Editing a minibinder against an archaeal peroxiredoxin

The target is a thioredoxin-dependent peroxiredoxin from Archaea.

Target sequence: MLKEGNLAPDFELTSNNGEKVKLSNFKGRFVVLYFYPRAMTAGCTREGLRFNELYDDFKKLNVEILGVSTDSVDKIKKFSERYGFKFKLLSDAEGYVVGLYGVKKDSTSLAAERTTFIIDPNGIIVKILKNIRPAEKHADQSLEELKKIINK

Starting minibinder, 76 residues: QRPLTEAELVAASREALERFREYRARNPDSDLPPLTEDEIDEFDEEDLRRFEAMSEEEQDRLFRRLRERKRERLRR

Folding the sequences together gives this model.
């Protein structure tokens, strides 16, 4: 199980716009890597919309936001287009990255548990946020934690 | 049928959560496991539209069925 202080496992996934995105390409920047259960559901939509509302605050801090689910590339493309998300969604259709990060929701599906990793510019996990309620507060808490880390 | 707007989806989701809280207040004790906001958060747009079209009695029955399914899942 991954802990704060561990190196974030690298991976490459296809984004909502069809690009291949490799986590290690973002070394030098903070990354908010958030896992969500399923596109188009109420909780995941409120969470994504809140990240979108706060997008400029993250951008001012030079932070990359990446959202990962086990939905297909086509599904995350539709999700992003419908709600105008300014950040990237990545498709882990086979559940490989969900497995690497140990965030599988249960043994009967590939779906991720709602979990956010804050990854520093050296690729180190510095904060893990699990199952915050309401779901959209994952965005607010990520920003709050980043401000503490960066402004300490 | 046109997609819900951003504002409509958020409002529908919040109304469902409020209705769930009302149901919970009237059903405080049971052999069935408690529902949390997590169950409502799994509703997609089609689920939310169906929920909005239900009477309160139908909504109560849905909440009961969700609790029964949760109990069955937890016993596995």
């Amino acid at each position: 199980m991954l802990k704060e202080g561990n190196l974030a496992p690298d991976f490459e996934l296809t984004s909502n716009n069809g690009e291949k995105v490799k986590l290690s390409n973002f070394k030098g920047r903070f990354v908010v890597l958030y896992f969500y259960p399923r596109a188009m559901t109420a909780g995941c939509t409120r969470e994504g919309l809140r990240f979108n509302e706060l997008y400029d605050d993250f951008k001012k801090l030079n932070v990359e936001i990446l959202g990962v689910s086990t939905d297909s590339v086509d599904k995350i493309k539709k999700f992003s287009e419908r709600y105008g998300f300014k950040f990237k969604l990545l498709s882990d259709a086979e559940g490989y990255v969900v497995g690497l990060y140990g965030v599988k929701k249960d043994s009967t599906s590939l779906a991720a548990e709602r979990t956010t990793f804050i990854i520093d510019p050296n690729g180190i996990i510095v904060k893990i946020l699990k199952n915050i309620r309401p779901a959209e507060k994952h965005a607010d808490q990520s920003l709050e934690e980043l401000k503490k880390i960066i402004n300490k | 049928q046109r997609p819900l707007t951003e504002a409509e989806l958020v409002a529908a989701s919040r109304e469902a959560l409020e209705r769930f809280r009302e149901y919970r207040a009237r059903n405080p004790d049971s052999d069935l496991p408690p529902l949390t906001e997590d169950e409502i958060d799994e509703f997609d747009e089609e689920d939310l539209r169906r929920f909005e079209a239900m009477s309160e009695e139908e909504q109560d029955r849905l909440f009961r069925r969700l609790r029964e399914r949760k109990r069955e899942r937890l016993r596995r």

All structures, and the effects of all edits, are computed predictions rather than measurements.

1. Predicted outcome of binder edits D41E, D44E and L48Y: a far less stable complex than the starting design forms. Binder D41 makes backbone hydrogen bonds with target A42 and G43 and a salt bridge with target R46, while binder D44 and L48 only graze the target. The variant has no reliable pose, so its contacts cannot show which edit is responsible. The starting design remains the incumbent.

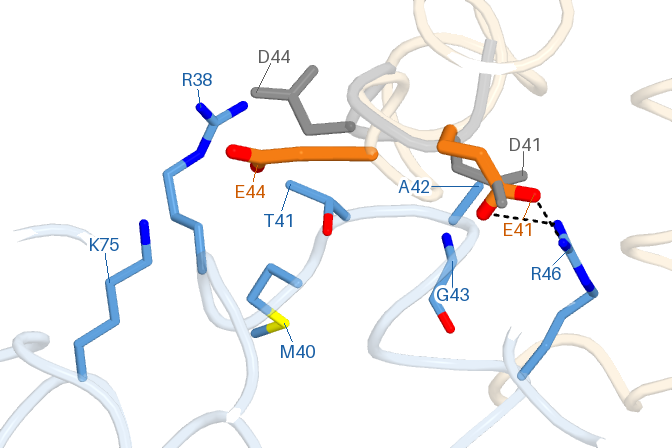
D41E and D44E near target R38, A42, G43 and R46, with old side chains in gray, new ones in orange and target residues in blue. Dashes in these pictures mark polar contacts in a single prediction; the text follows the consensus of the predictions, so the two can differ.

2. The model estimates that L4W with E42A boosts binding. Binder loop position 4 keeps its backbone hydrogen bond to target R82. In helix 2, binder position 42 gives up a salt bridge with target K105 but keeps its backbone hydrogen bond to target R38. Binder E6 also gains contact with target Y83. The lost bridge appears dispensable, though neither edit can be credited alone. Both carry forward.

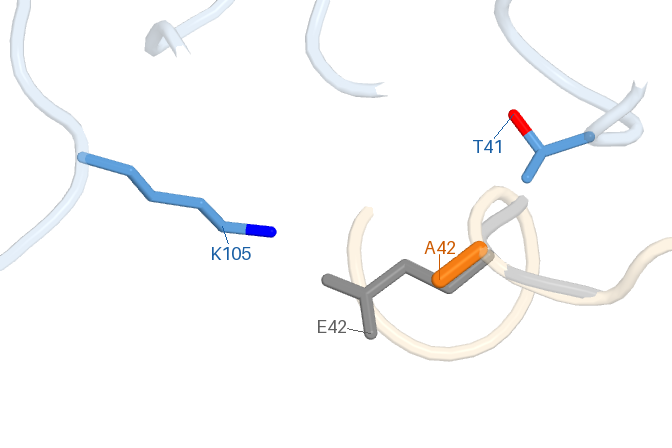
E42A with target T41 and K105.

3. Given V10S, R14H and A42V, the variant is expected to fall far short of the incumbent in binding. In helix 1, binder V10 rests against target R46, and binder R14, although near that like charge, forms a salt bridge with target E136. Binder A42 bonds through its backbone to target R38. The variant cannot be placed with confidence. Losing a nonpolar side chain and a dependable positive charge from helix 1 may contribute, as may valine's poorer fit to helices. The edits are dropped.

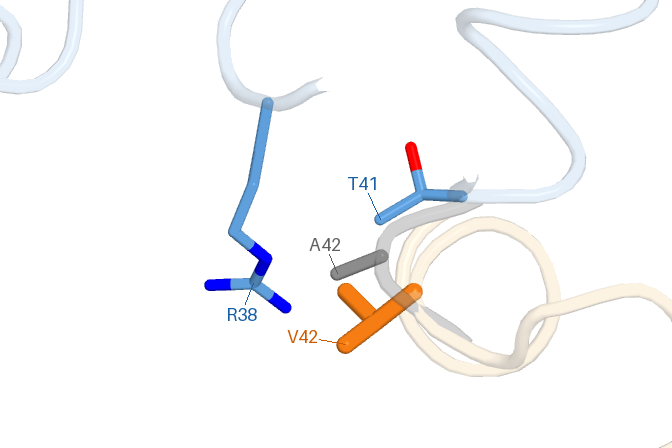
Binder edit A42V with target R38 and T41.

4. The binder with L9F is a stronger predicted hit than the incumbent. Binder L9, in helix 1, lies against target T45, whereas phenylalanine reaches target T41, A42 and T45. These small residues all offer methyl groups, and a broad nonpolar ring plausibly covers them better than leucine does. L9F joins the incumbent.

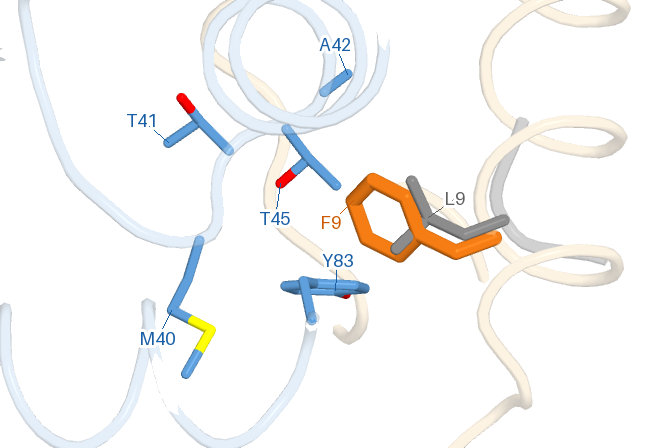
L9F with target T41, A42, T45 and Y83.

5. One would expect the variant with F9Y, D44Q and L48F to bind much more weakly than the incumbent. Binder F9 covers the target patch around T45, while binder D44 in a loop and L48 in helix 3 sit at the fringe of the interface. No trustworthy pose emerges after the edits. Burying tyrosine's hydroxyl could be costly, but the other two edits could equally explain the result. None is kept.

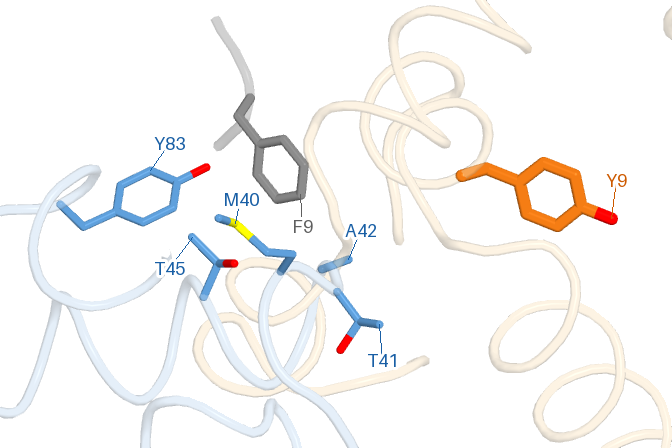
F9Y, with the variant laid onto the earlier design's pose, beside target T41, A42, T45 and Y83.

6. Quick pass on E6S, I40V and L66M: the set is predicted to help binding. Binder E6 in helix 1 touches target L49 and Y83, and serine retains only the Y83 contact. Binder position 40 brushes target A42 before and after, and binder position 66, in helix 4, has no lasting contact either way. The contacts do not explain the gain. All three edits carry forward.

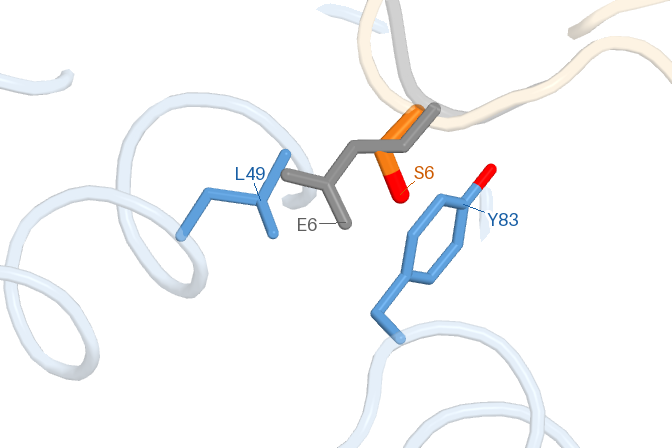
E6S with target L49 and Y83.

7. Predicted outcome of S13A, R14S and R21A: the complex is greatly destabilized. Along binder helix 1, position 13 loses its hydrogen bond to target R46, position 14 its salt bridge with target E136, and position 21 its faint contact with target P134. Binder D44 gains a bridge to target R38 and contact with target T41, evidently without making up the difference. The lost polar pairings are a likely cause, though their shares are unknown. The incumbent stands.

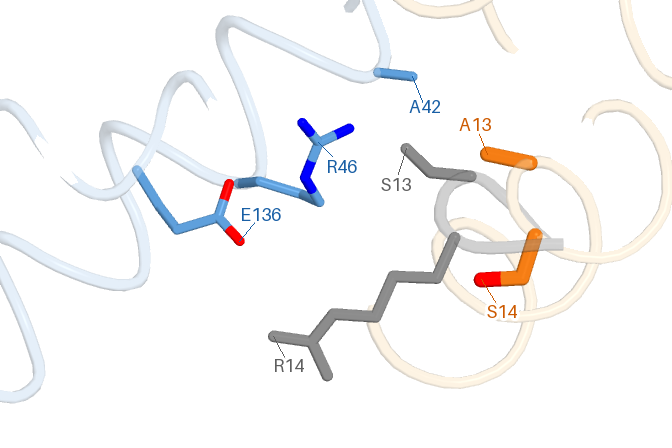
S13A and R14S with target A42, R46 and E136.

8. The model estimates that D38W diminishes binding. Binder D38, in helix 2, forms a salt bridge with target R133. Tryptophan has no charge to offer that arginine and, despite its size, finds no consistent contact with the target. Since the edit is made alone, it suggests that the charge pair is useful. D38 stays.

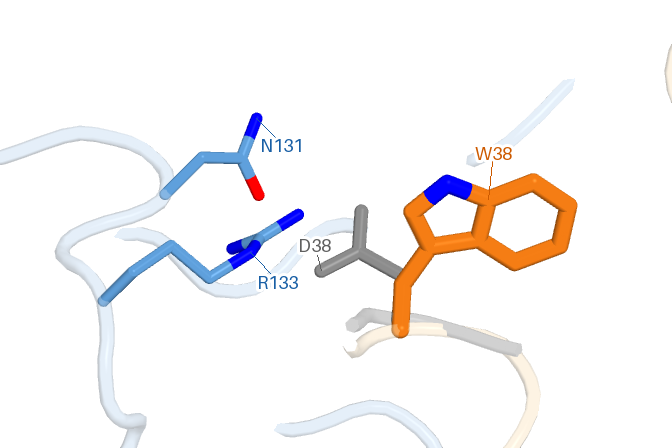
D38W with target N131 and R133.

9. Given D38E, the variant is expected to roughly equal the incumbent in binding. The longer acid keeps the bridge to target R133 and also lies against target R114, forming a salt bridge there too. Binder S13 gains contact with target A42. Taken with D38W, this suggests that negative charge is what counts at position 38, with the extra reach bringing no clear benefit. The incumbent keeps D38.

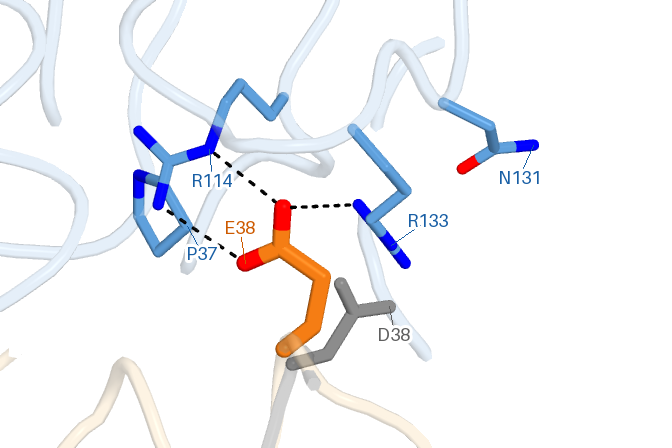
D38E with target R114, N131 and R133.

10. The binder with F9T, V10Y and E37Y is a far weaker predicted hit than the incumbent. Binder T9 touches target Y83 in place of T41, A42 and T45, and binder S6 loses its contact with Y83. Binder Y10 stays against target R46 while adding contact with L49 and a hydrogen bond to E136, and binder S13 and R14 also settle against target R46. Binder position 37 rests on target R133 either way. Losing the F9 ring plausibly outweighs the additions, but that edit is not isolated. The set is discarded.

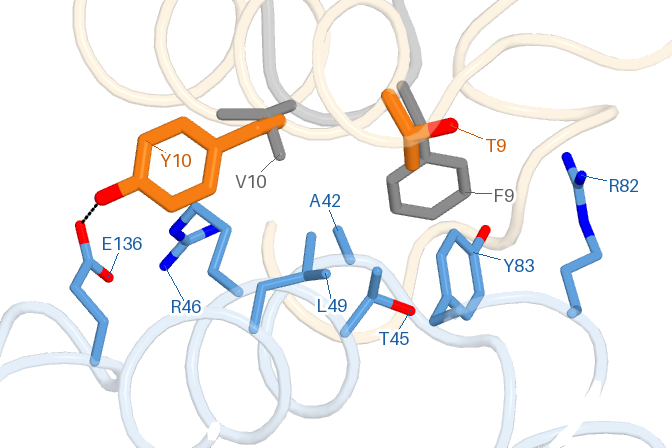
F9T and V10Y with target T45, R46, L49, Y83 and E136.

11. One would expect the variant with F9N and R21L to bind far less tightly than the incumbent. A small polar amide replaces the ring that covers target T41, A42 and T45, and no dependable pose results. Binder R21 only skims target P134, which makes position 9 the likelier cause without clearing R21L. Neither edit is retained.

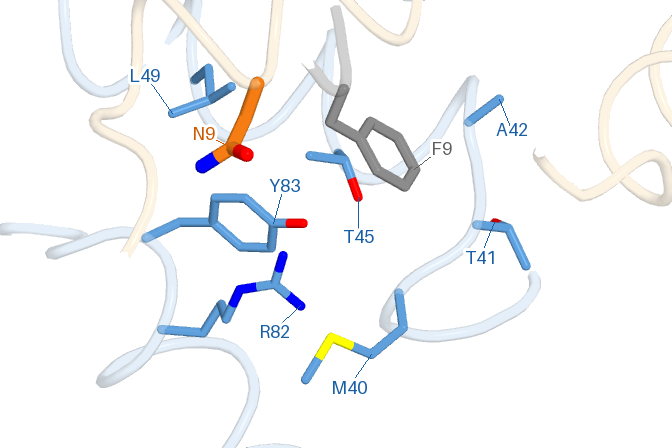
F9N, with the variant overlaid on the earlier design's pose, near target T41, A42, T45 and Y83.

12. Quick pass on D44E and E45S: the pair is predicted to hurt binding badly. Binder E44 gains a salt bridge with target R38. In helix 3, binder position 45 trades its bridge with target R82 for hydrogen bonds to the backbone of target M40, T41 and A42 and to target T45. Meanwhile binder S6 loses contact with target Y83, and binder F9 with target T41. The new bonds may come at the expense of how helix 1 sits. The incumbent is unchanged.

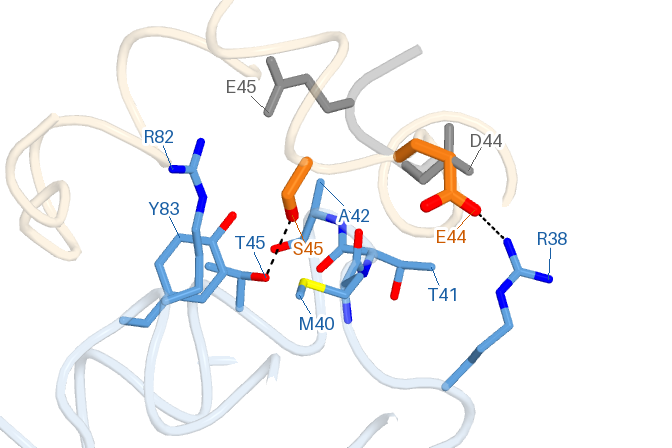
E45S and D44E with target R38, M40, T41, A42, T45 and R82.

13. Predicted outcome of D44E alone: a much less stable complex. Binder loop residue D44 only lightly touches target R38, M40 and T41, whereas glutamate forms salt bridges with target R38 and K75 and presses against M40 and T41. These richer contacts do not account for the loss. The result does suggest that D44E could explain much of the decline in variants 1 and 12, so their other edits are hard to judge. D44 stays.

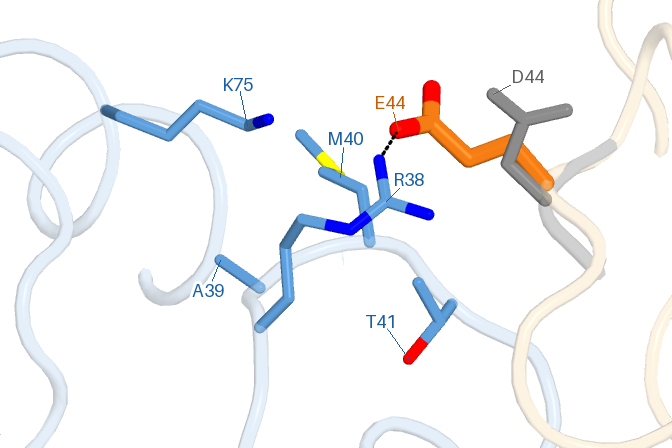
D44E with target R38, M40, T41 and K75.

14. The model estimates that L17W, T36Y and F43Y together sharply diminish binding. Binder W17 in helix 1 lies against target R46 and P134, where leucine only grazes R46. In the binder loops, position 36 loses a marginal contact with target R133, and position 43 keeps its backbone bond with target A42. Binder D41 gains a backbone hydrogen bond to target T41, but binder R14 loses its bridge to target E136. The bulky tryptophan, about one turn from R14, may displace that pair, although either tyrosine could also contribute. All three are dropped.

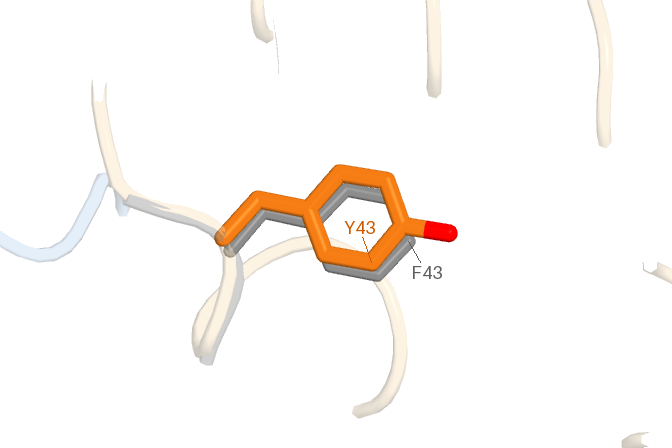
F43Y, with no target residue close enough to be drawn.

15. Given R21Y and D41F, the variant is expected to fall far below the incumbent in binding. Binder R21 has little contact with target P134, but binder D41 sits against target G43, bonds to the target backbone and pairs with target R46. The variant has no convincing pose. Phenylalanine cannot form the salt bridge and may be too large for such a close approach, though its effect is not separated from that of R21Y. The incumbent holds.

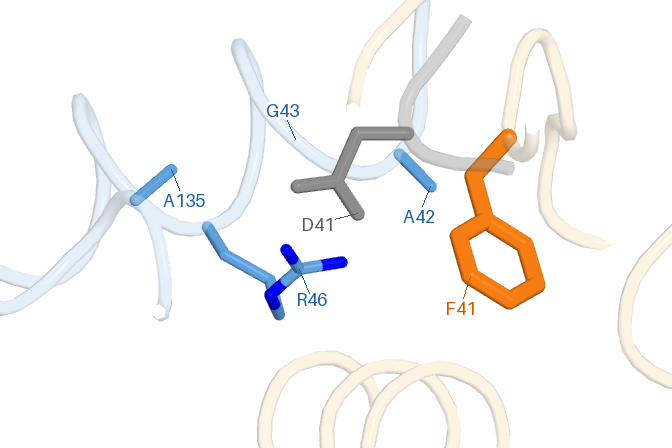
D41F with target A42, G43, R46 and A135.

16. The binder with F9V, R21D and E45Y is a much weaker predicted hit than the incumbent. The edits shrink the side chain covering target T41, A42 and T45, reverse a charge near target P134, and remove the acid paired with target R82. With no reliable placement, the new contacts are unknown. Giving up nonpolar cover and a salt bridge together is a plausible cause. Nothing carries forward.

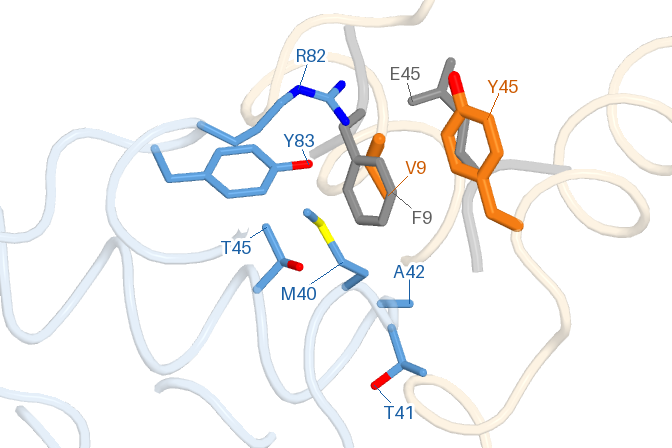
F9V and E45Y, with the variant laid onto the earlier design's pose, near target T41, A42, T45 and R82.

17. One would expect the E45D variant to bind more weakly than the incumbent. Binder D45 still forms a salt bridge with target R82, but binder W4 loses its backbone hydrogen bond to that same arginine. Aspartate is one methylene shorter and may draw R82 away from its other partner, so length as well as charge appears to matter here. E45 stays.

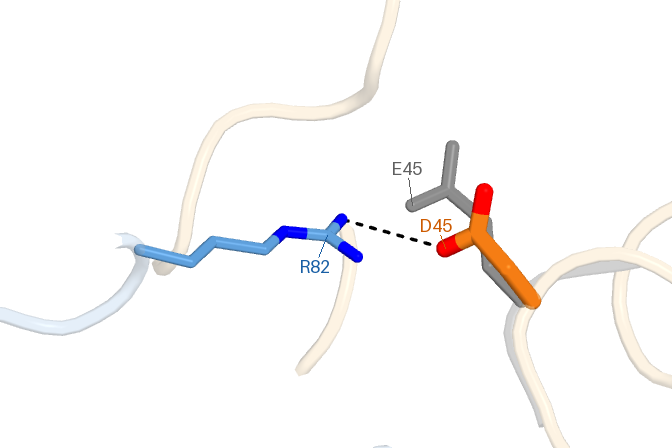
E45D with target R82.

18. Quick pass on F43L and E45W: predicted binding suffers heavily. Binder position 43 keeps its backbone bond with target A42, while binder W45 loses the salt bridge and only brushes target M40 and R82. This fits a need for glutamate at position 45, though removing the F43 ring may carry its own cost. Both edits are set aside.

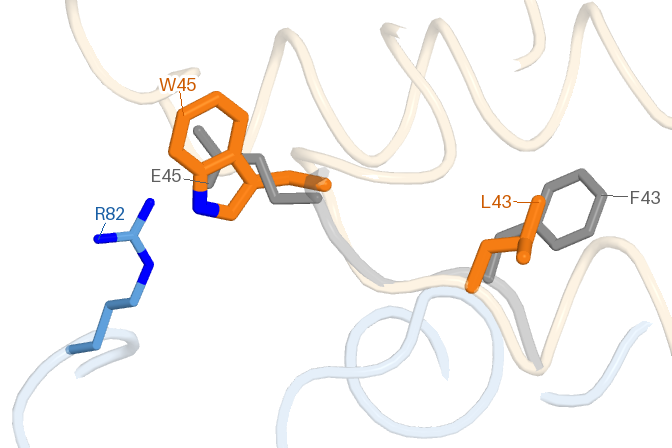
F43L and E45W with target R82.

The best design overall is variant 6, which carries L4W, E6S, L9F, I40V, E42A and L66M. It is predicted to bind far better than the starting design, and its interface is modelled with confidence.

Final sequence: QRPWTSAEFVAASREALERFREYRARNPDSDLPPLTEDEVDAFDEEDLRRFEAMSEEEQDRLFRRMRERKRERLRR

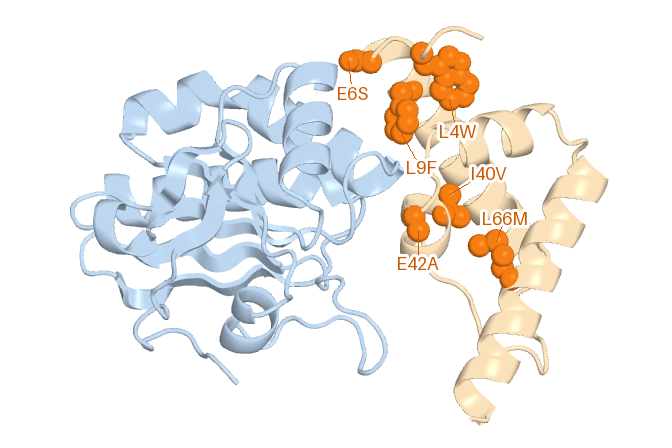
The whole final complex, with the target in pale blue, the binder in pale orange and the side chains that differ from the start as orange spheres.

Against this target, the predictions favor a nonpolar ring over target T41, A42 and T45, supported by polar pairings around it. Phenylalanine at binder position 9 supplies that ring and is the only improvement traced to a single edit. Variants with tyrosine, threonine, asparagine or valine there all fare far worse, though each carries other edits. Elsewhere on helix 1, the favored design sets a small S6 against target Y83, a nonpolar V10 and the S13 hydroxyl against target R46, and a positive R14 against target E136. The evidence for these comes from grouped edits.

The predictions also favor acids facing several of the target's arginines. Binder position 38 accepts aspartate or glutamate opposite target R133, while binder position 45 does best with glutamate, which shares target R82 with the binder backbone at position 4. Binder D41 pairs with target R46 and appears worth keeping, although it is never changed alone. The backbone of binder residues 41 to 43 bonds to target R38, A42 and G43, and alanine suffices at binder position 42.

The changes to avoid are replacing those acids with bulky aromatics, shortening binder E45, lengthening binder D44 to glutamate, and stripping the polar side chains from binder positions 13 and 14. Added contacts alone are a poor guide, since several variants gain salt bridges or hydrogen bonds and are still predicted to bind no better, or far worse.